The binder covered a surface of TdiR, a transcriptional regulatory protein from Hyphomicrobiales, where one face of a helix lay beside a loop. Nonpolar side chains filled the middle of this surface, and charged ones stood at its edges. All structures and outcomes here were computed rather than measured, so every effect on binding should be read as a prediction.

The target sequence was: MGDLRRTIAVVDDDASIRRSVGRLVNAYGFANIEYASAEAFLVRDPAVAIDCLVLDIDLGGISGIELQHRLKEAGVNLPVIFITALEDNRLRTEAEREGCIAYLRKPFAGSVLIAAIKKALGL

The starting binder, 64 residues long, was: SEEERREIRRKIADTIFYYLQQLYYALRNNPDIDEEEEERILEELEEDAEELFEELAAIAAEEE

Predicted complex (target, then binder):
């Protein structure tokens, strides 16, 4: 069995939330890579394999929805789970139009995020 | 068993994850705390969360 751990990228400019999500997914047996901004994610080493993206919408620069749009235009088809503290049904509709596995409002239960990640990975 | 230890570790992570979110929001919405104090408290909370998670996970592992 040469099966490697799946890697979850976490993009959130809130260091506390980002660390917490990373710790959570690691406890469930996933590797994690943290990014503090959409810009940091865009300049990442493309050789690093990422299987799923947990993506905050309200980032300080490029929004999470805009990041997903750019990834799709670049041919990068990662499963995306949006997370957000924002309370706006238009954002939810826009996020779902861009395509996502799930859309979670902060605060959310860890089990809800893990279930979404498992869905994204076909587990 | 190994699976039981994994399940306990997951429950610990879920519980810590949930309550830290509540604490983060309560801290940010507190008008009596300035930005520098907020950052200091957040760092202390992260250190405490790491220690608590490690302690609880170690206790769960000892029960085999």
């Amino acid at each position: 069995m040469g099966d490697l751990r799946r890697t979850i990228a976490v993009v959130d400019d809130d260091a506390s939330i980002r660390r917490s999500v990373g710790r959570l997914v690691n406890a469930y047996g996933f590797a994690n890579i943290e990014y503090a901004s959409a810009e940091a994610f865009l300049v990442r080493d493309p050789a690093v394999a990422i299987d799923c993206l947990v993506l905050d919408i309200d980032l300080g620069g490029i929004s999470g929805i805009e990041l997903q749009h750019r990834l799709k235009e670049a041919g990068v088809n990662l499963p995306v789970i949006f997370i957000t503290a924002l309370e706006d049904n238009r954002l939810r509709t826009e996020a779902e139009r861009e395509g996502c596995i799930a859309y979670l409002r902060k605060p959310f239960a860890g089990s809800v995020l893990i279930a979404a990640i498992k869905k994204a990975l076909g587990l | 068993s190994e699976e039981e230890r994994r399940e306990i570790r997951r429950k610990i992570a879920d519980t810590i994850f949930y309550y830290l979110q509540q604490l983060y929001y309560a801290l940010r919405n507190n008008p009596d705390i300035d930005e520098e104090e907020e950052e200091r408290i957040l760092e202390e909370l992260e250190e405490d969360a790491e220690e608590l998670f490690e302690e609880l996970a170690a206790i769960a592992a000892e029960e085999e």

The binder's first helix made most of the contacts. Its F17 lay against target S20, V21, L24, F108, A109 and G110, while its Q21 hydrogen-bonded to the backbone of target F108. Toward one end, binder R10 and D14 met target Y28; toward the other, binder R28 paired with target D14. From the second helix, E46 and E50 formed salt bridges with target R23. Each mutant was made from, and compared with, the best design so far, called the parent.

The first mutant, Q to M at position 21, was predicted to show no real departure from the parent's affinity. In the first helix, glutamine had touched target P107 and hydrogen-bonded to the F108 backbone. Methionine gave up that bond but lay against target I17, K106, P107 and F108. Broader packing may have paid for the lost polar contact, and the parent was retained.

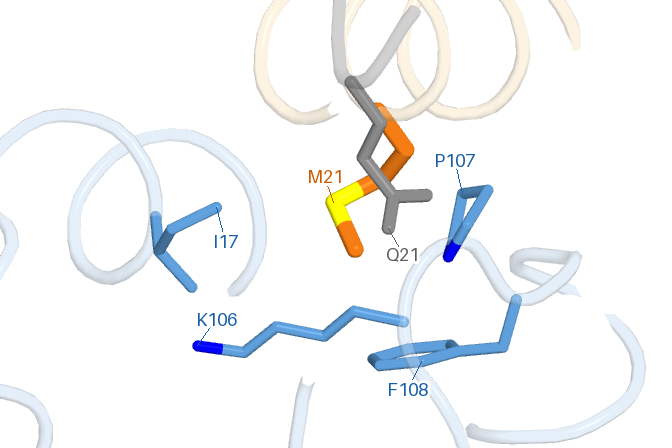
Q to M at position 21, with the old side chain gray, the new one orange, and target I17, K106, P107 and F108 blue. Dashes in these pictures mark polar contacts in a single prediction; some don't hold up in repeat predictions, and the text doesn't count them.

Carrying L to K at position 20 and E to H at position 46, the binder was predicted to bind worse than the parent. Leucine had grazed target S20 and R23, and glutamate had paired with R23. The mutant could not be placed reliably on the target. Adding a positive charge near that arginine while removing a negative one was plausibly unfavorable, though neither mutation was tested alone.

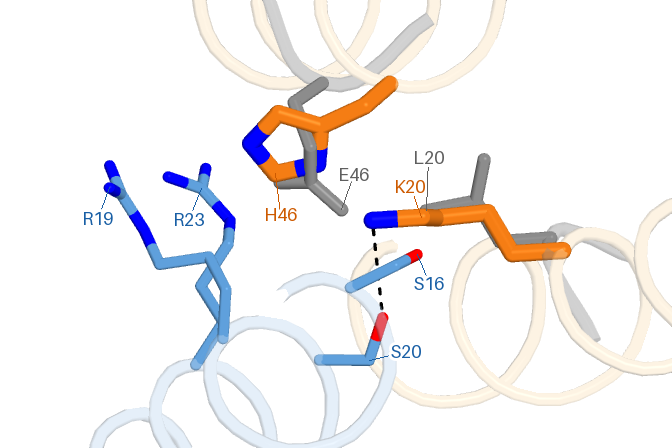
L to K at position 20 and E to H at position 46, with target S16, R19, S20 and R23.

The mutant with F to Y at position 17 and R to N at position 28 was predicted to bind less avidly than the parent. Its binding geometry was uncertain. Tyrosine brought a hydroxyl to the ring that had occupied the largely nonpolar center of the site, and neutral asparagine could not reproduce the salt bridge to target D14. Either could have been responsible.

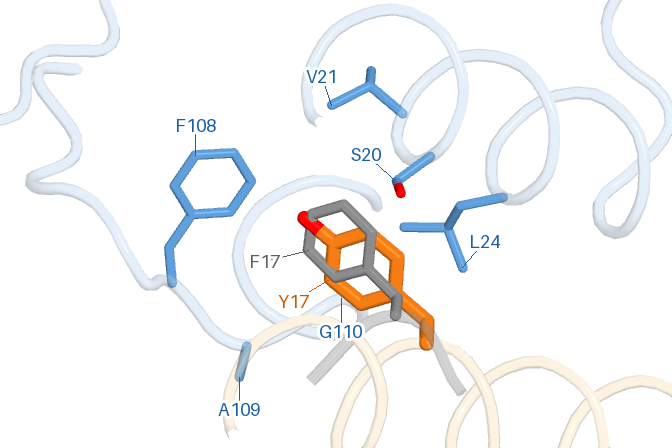
F to Y at position 17, with target S20, V21, L24, F108, A109 and G110.

For A to V at position 13 with L to A at position 42, computed affinity stayed about level. Valine settled against target L24 and A27, which alanine had only brushed, while position 42 remained marginal to target S16. Elsewhere, binder Y18 reached target P107, but binder Y24 lost its contact with target I17 and its hydrogen bond to S20. Gains and losses may have canceled, and the parent stood.

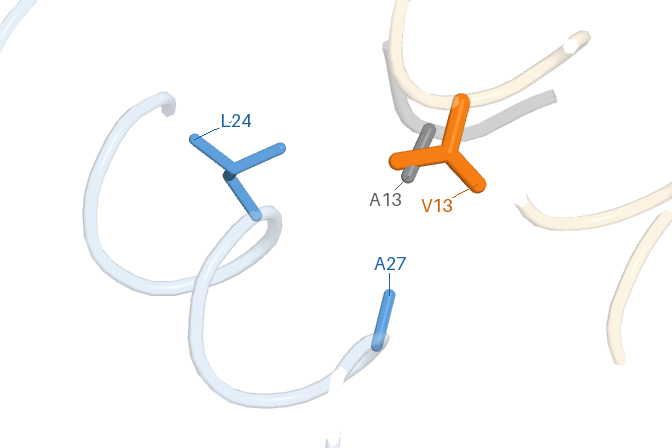
A to V at position 13, with target L24 and A27.

With Y to F at position 25, the modeled association was about as strong as the parent's. Tyrosine had made no steady contact, and phenylalanine only skimmed target I17 and K106, so the hydroxyl apparently contributed little. Binder Y24 again lost its hydrogen bond to target S20 without evident cost. The mutation was not kept.

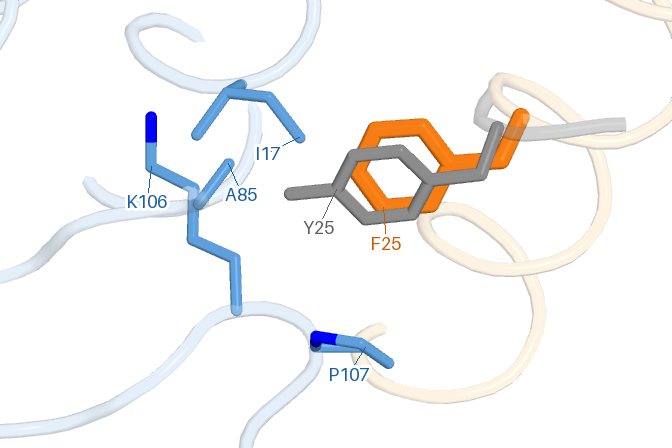
Y to F at position 25, with target I17, A85, K106 and P107.

A to K at position 13 with Q to R at position 21 brought a steep decline in predicted affinity, and no dependable model of the complex emerged. Alanine had sat near target L24 and A27, and glutamine against P107 and F108. Long, positively charged side chains probably suited one or both of these mostly nonpolar sites poorly.

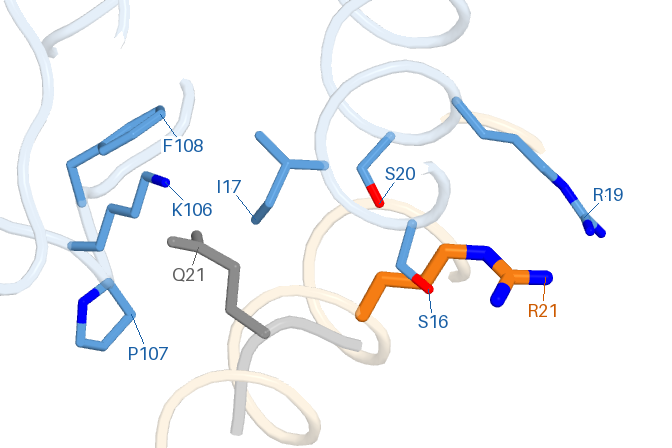
Q to R at position 21, with target S16, I17, R19, S20, K106, P107 and F108.

Carrying L to F at position 20, the binder was expected to bind far better than the parent. Where leucine had scarcely reached target S20 and R23, the ring rested on S16 and S20, suggesting that its broad face filled space along the target helix. Binder D14 gained contact with target G110, and binder R10 hydrogen-bonded to the target Y28 backbone, though it also came near the like charge of target K118. Binder Y24 lost its bond to target S20. This mutant became the parent.

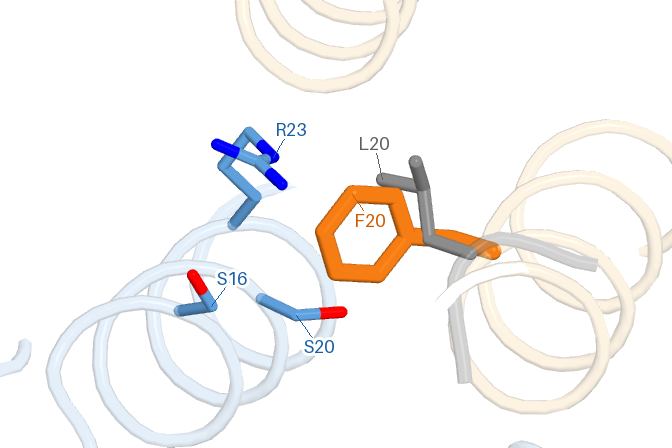
L to F at position 20, with target S16, S20 and R23.

The mutant with F to L at position 53 was predicted to bind much less avidly than this parent. From the second helix, phenylalanine had spanned target R23, L24 and A27; leucine reached only R23. The contacts newly made by binder R10 and D14 also disappeared, although binder Y25 found target A85. The smaller side chain seemed unable to cover this stretch of helix.

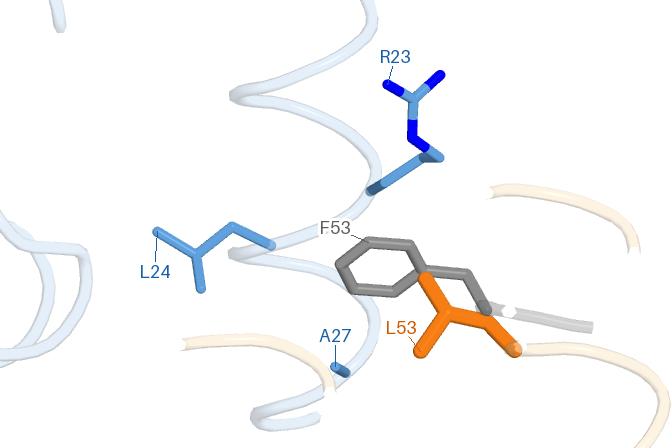
F to L at position 53, with target R23, L24 and A27.

Y to L at position 24 left predicted affinity essentially flat. In the parent, tyrosine hydrogen-bonded to target D14 and lay against D14, S16 and I17. Leucine kept only the contacts with S16 and I17, which apparently sufficed in this setting. With nothing gained, tyrosine stayed.

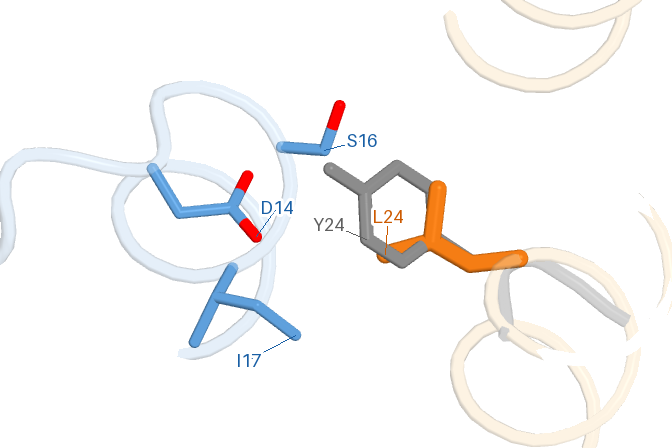
Y to L at position 24, with target D14, S16 and I17.

With F to Y at position 20 and Y to K at position 24, the computed association was far weaker than the parent's. The model gave no trustworthy arrangement of the two proteins. Both original rings had covered target S16, one extending to S20 and the other to D14 and I17. Burying a new hydroxyl or a charge there may have been costly, but the two effects could not be separated.

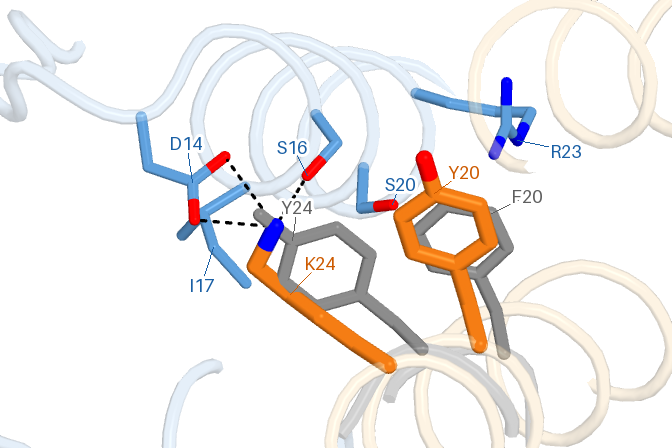
F to Y at position 20 and Y to K at position 24, with target D14, S16, I17, S20 and R23.

R to L at position 10 with E to D at position 50 gave an improvement in predicted affinity. Leucine still packed against target Y28, surrendering arginine's backbone hydrogen bond but also removing the positive charge near target K118. Aspartate bridged both target R19 and R23, where glutamate had engaged only R23. Binder R9 now hydrogen-bonded to the target A27 backbone and binder A49 met target R23, while binder E46 lost a bridge to target R19 and binder F53 left target L24. Better charge matching at either site may explain the gain, and both mutations passed into the new parent.

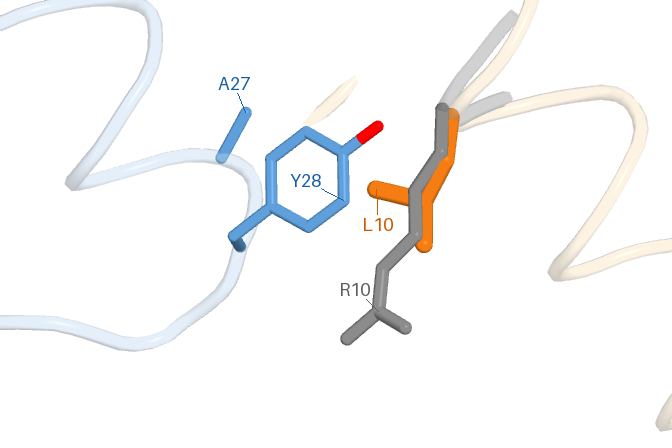
R to L at position 10, with target A27 and Y28.

Carrying L to S at position 10 and Y to F at position 24, the binder was predicted to bind worse than the parent. Serine still touched target Y28 and added a hydrogen bond through its own backbone. Phenylalanine kept target S16 but lost D14 and I17. Binder R9 and F20 also lost their contacts. Since leucine had been tolerated at position 24, the missing hydroxyl alone seemed an unlikely explanation.

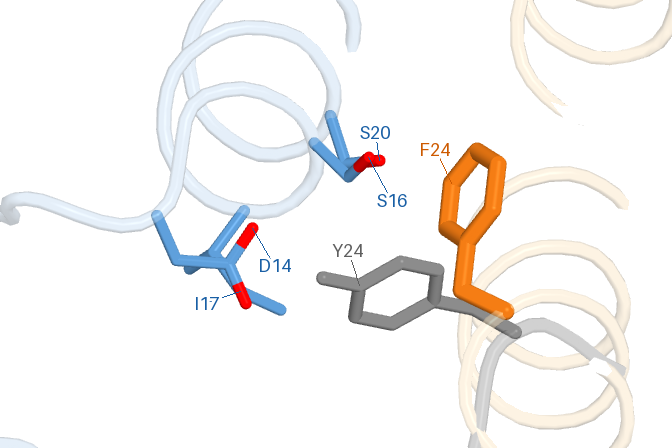
Y to F at position 24, with target D14, S16, I17 and S20.

Made in the current parent, the mutant with Y to F at position 25 was expected to bind about as well as that parent. Tyrosine by now rested on target I17 and K106, and phenylalanine kept both while adding P107. The ring appeared to supply the contact with or without its hydroxyl, and the parent was unchanged.

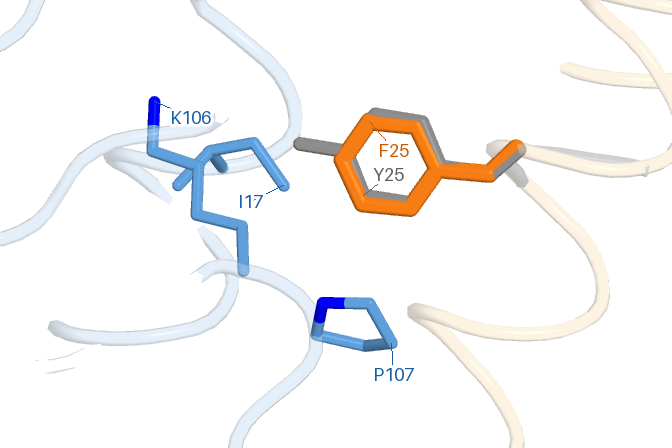
Y to F at position 25, with target I17, K106 and P107.

For E to R at position 46, computed affinity fell sharply. Glutamate had hydrogen-bonded to target S16 and held target R23 through a salt bridge and a backbone hydrogen bond. Arginine retained only S16, and binder R9 and A49 lost their contacts. Binder E54 took up R23 and binder F53 regained target L24, but these evidently did not offset a charge reversal beside two target arginines.

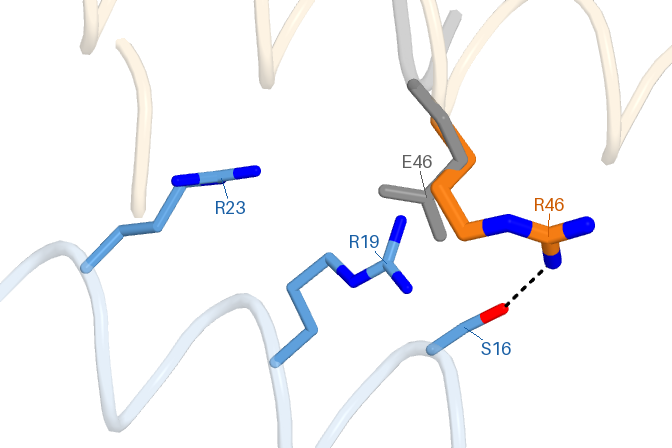
E to R at position 46, with target S16, R19 and R23.

With R to H at position 9 and F to L at position 20, the modeled association was much weaker than the parent's. Histidine made no lasting contact in place of the bond to the target A27 backbone, and leucine again only grazed target S20 and R23. Binder Y24 shifted from target D14 and I17 to S20. The result agreed with the earlier benefit of F20, although the loss of R9 may have contributed.

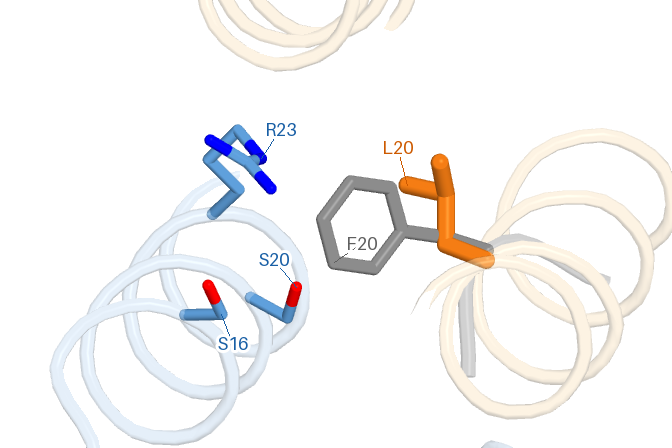
F to L at position 20, with target S16, S20 and R23.

Y to N at position 18 produced no appreciable change in predicted affinity. Tyrosine had lain on target F108 and A109, whereas asparagine hydrogen-bonded to the target G110 backbone, perhaps an even trade. Binder F20 also lost its contacts with target S16 and S20, so the contacts did not fully explain the level result. The parent was kept.

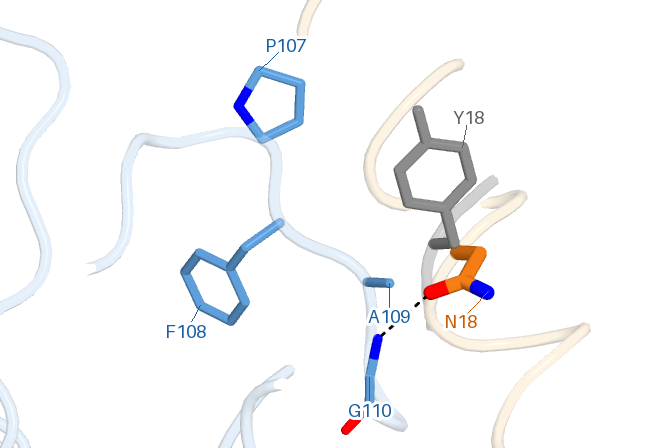
Y to N at position 18, with target P107, F108, A109 and G110.

Carrying A to I at position 13 and Q to M at position 21, the binder was expected to bind far worse than the parent. Isoleucine pressed on target A27, and methionine again exchanged the F108 hydrogen bond for wider packing. Binder E46 switched from target R23 to R19, binder R9 lost target A27, and binder F20 lost target S16. Methionine alone had been tolerated in the starting design, so isoleucine's bulk may have displaced the helix, but it was not tested separately.

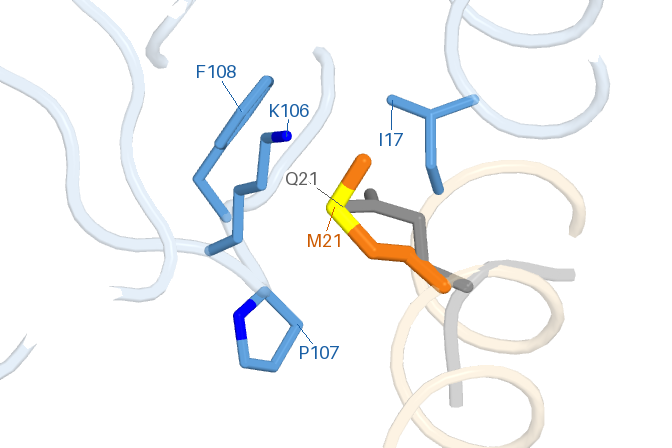
Q to M at position 21, with target I17, K106, P107 and F108.

The mutant with R to Y at position 6 and D to N at position 14 was predicted to bind less avidly than the parent. Position 6 lost a glancing contact with target Y28, while asparagine preserved aspartate's hydrogen bond to Y28 and its packing on Y28 and G110. Binder R9 lost its bond to target A27, but otherwise the contacts offered little explanation.

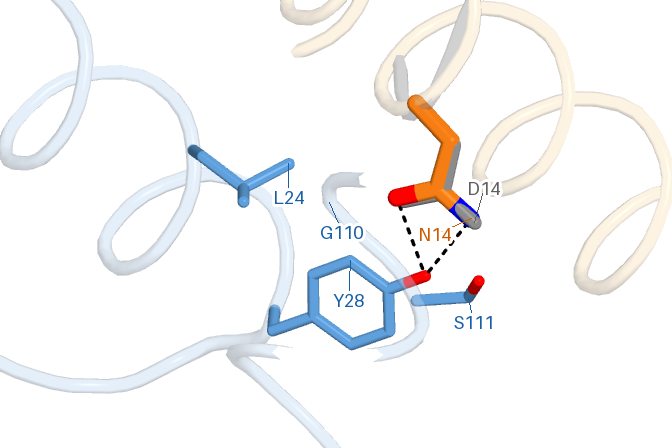
D to N at position 14, with target L24, Y28, G110 and S111.

The best design therefore combined L to F at position 20, R to L at position 10 and E to D at position 50. It had a confidently modeled interface and was predicted to bind far better than the starting binder.

Its sequence was: SEEERREIRLKIADTIFYYFQQLYYALRNNPDIDEEEEERILEELEEDADELFEELAAIAAEEE

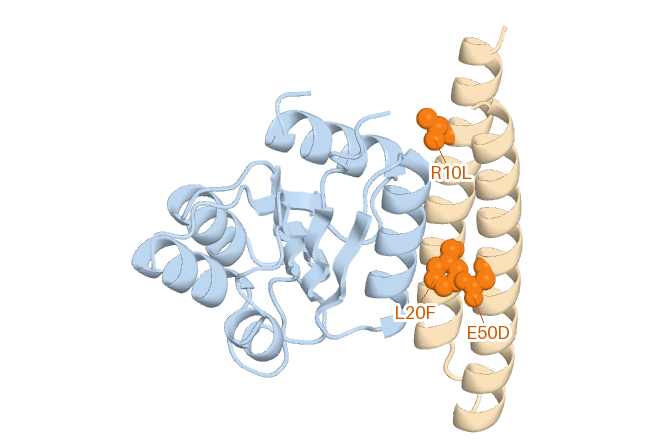
The whole final complex, with the target pale blue, the binder pale orange, and side chains that differ from the start as orange spheres.

The predictions favored a binder with an aromatic center: F17 between the target helix and loop, F20 over target S16 and S20, and F53 across target R23 and A27. Single mutations showed leucine to be a poor substitute at both 20 and 53. Beside target R19 and R23, the models favored acidic residues at binder positions 46 and 50. The best design also presented L10 and D14 to target Y28, R9 to the target A27 backbone, and R28 to target D14, though their individual contributions were not isolated.

Other binder positions were more permissive, accepting Y or N at 18, Q or M at 21, Y or L at 24, and Y or F at 25 in the parents tested. The clearest thing to avoid was a positive charge at position 46. Paired mutations also cautioned against positive charges at 13, 20, 21 and 24, hydroxyls on the rings at 17 and 20, and a side chain as large as isoleucine at 13.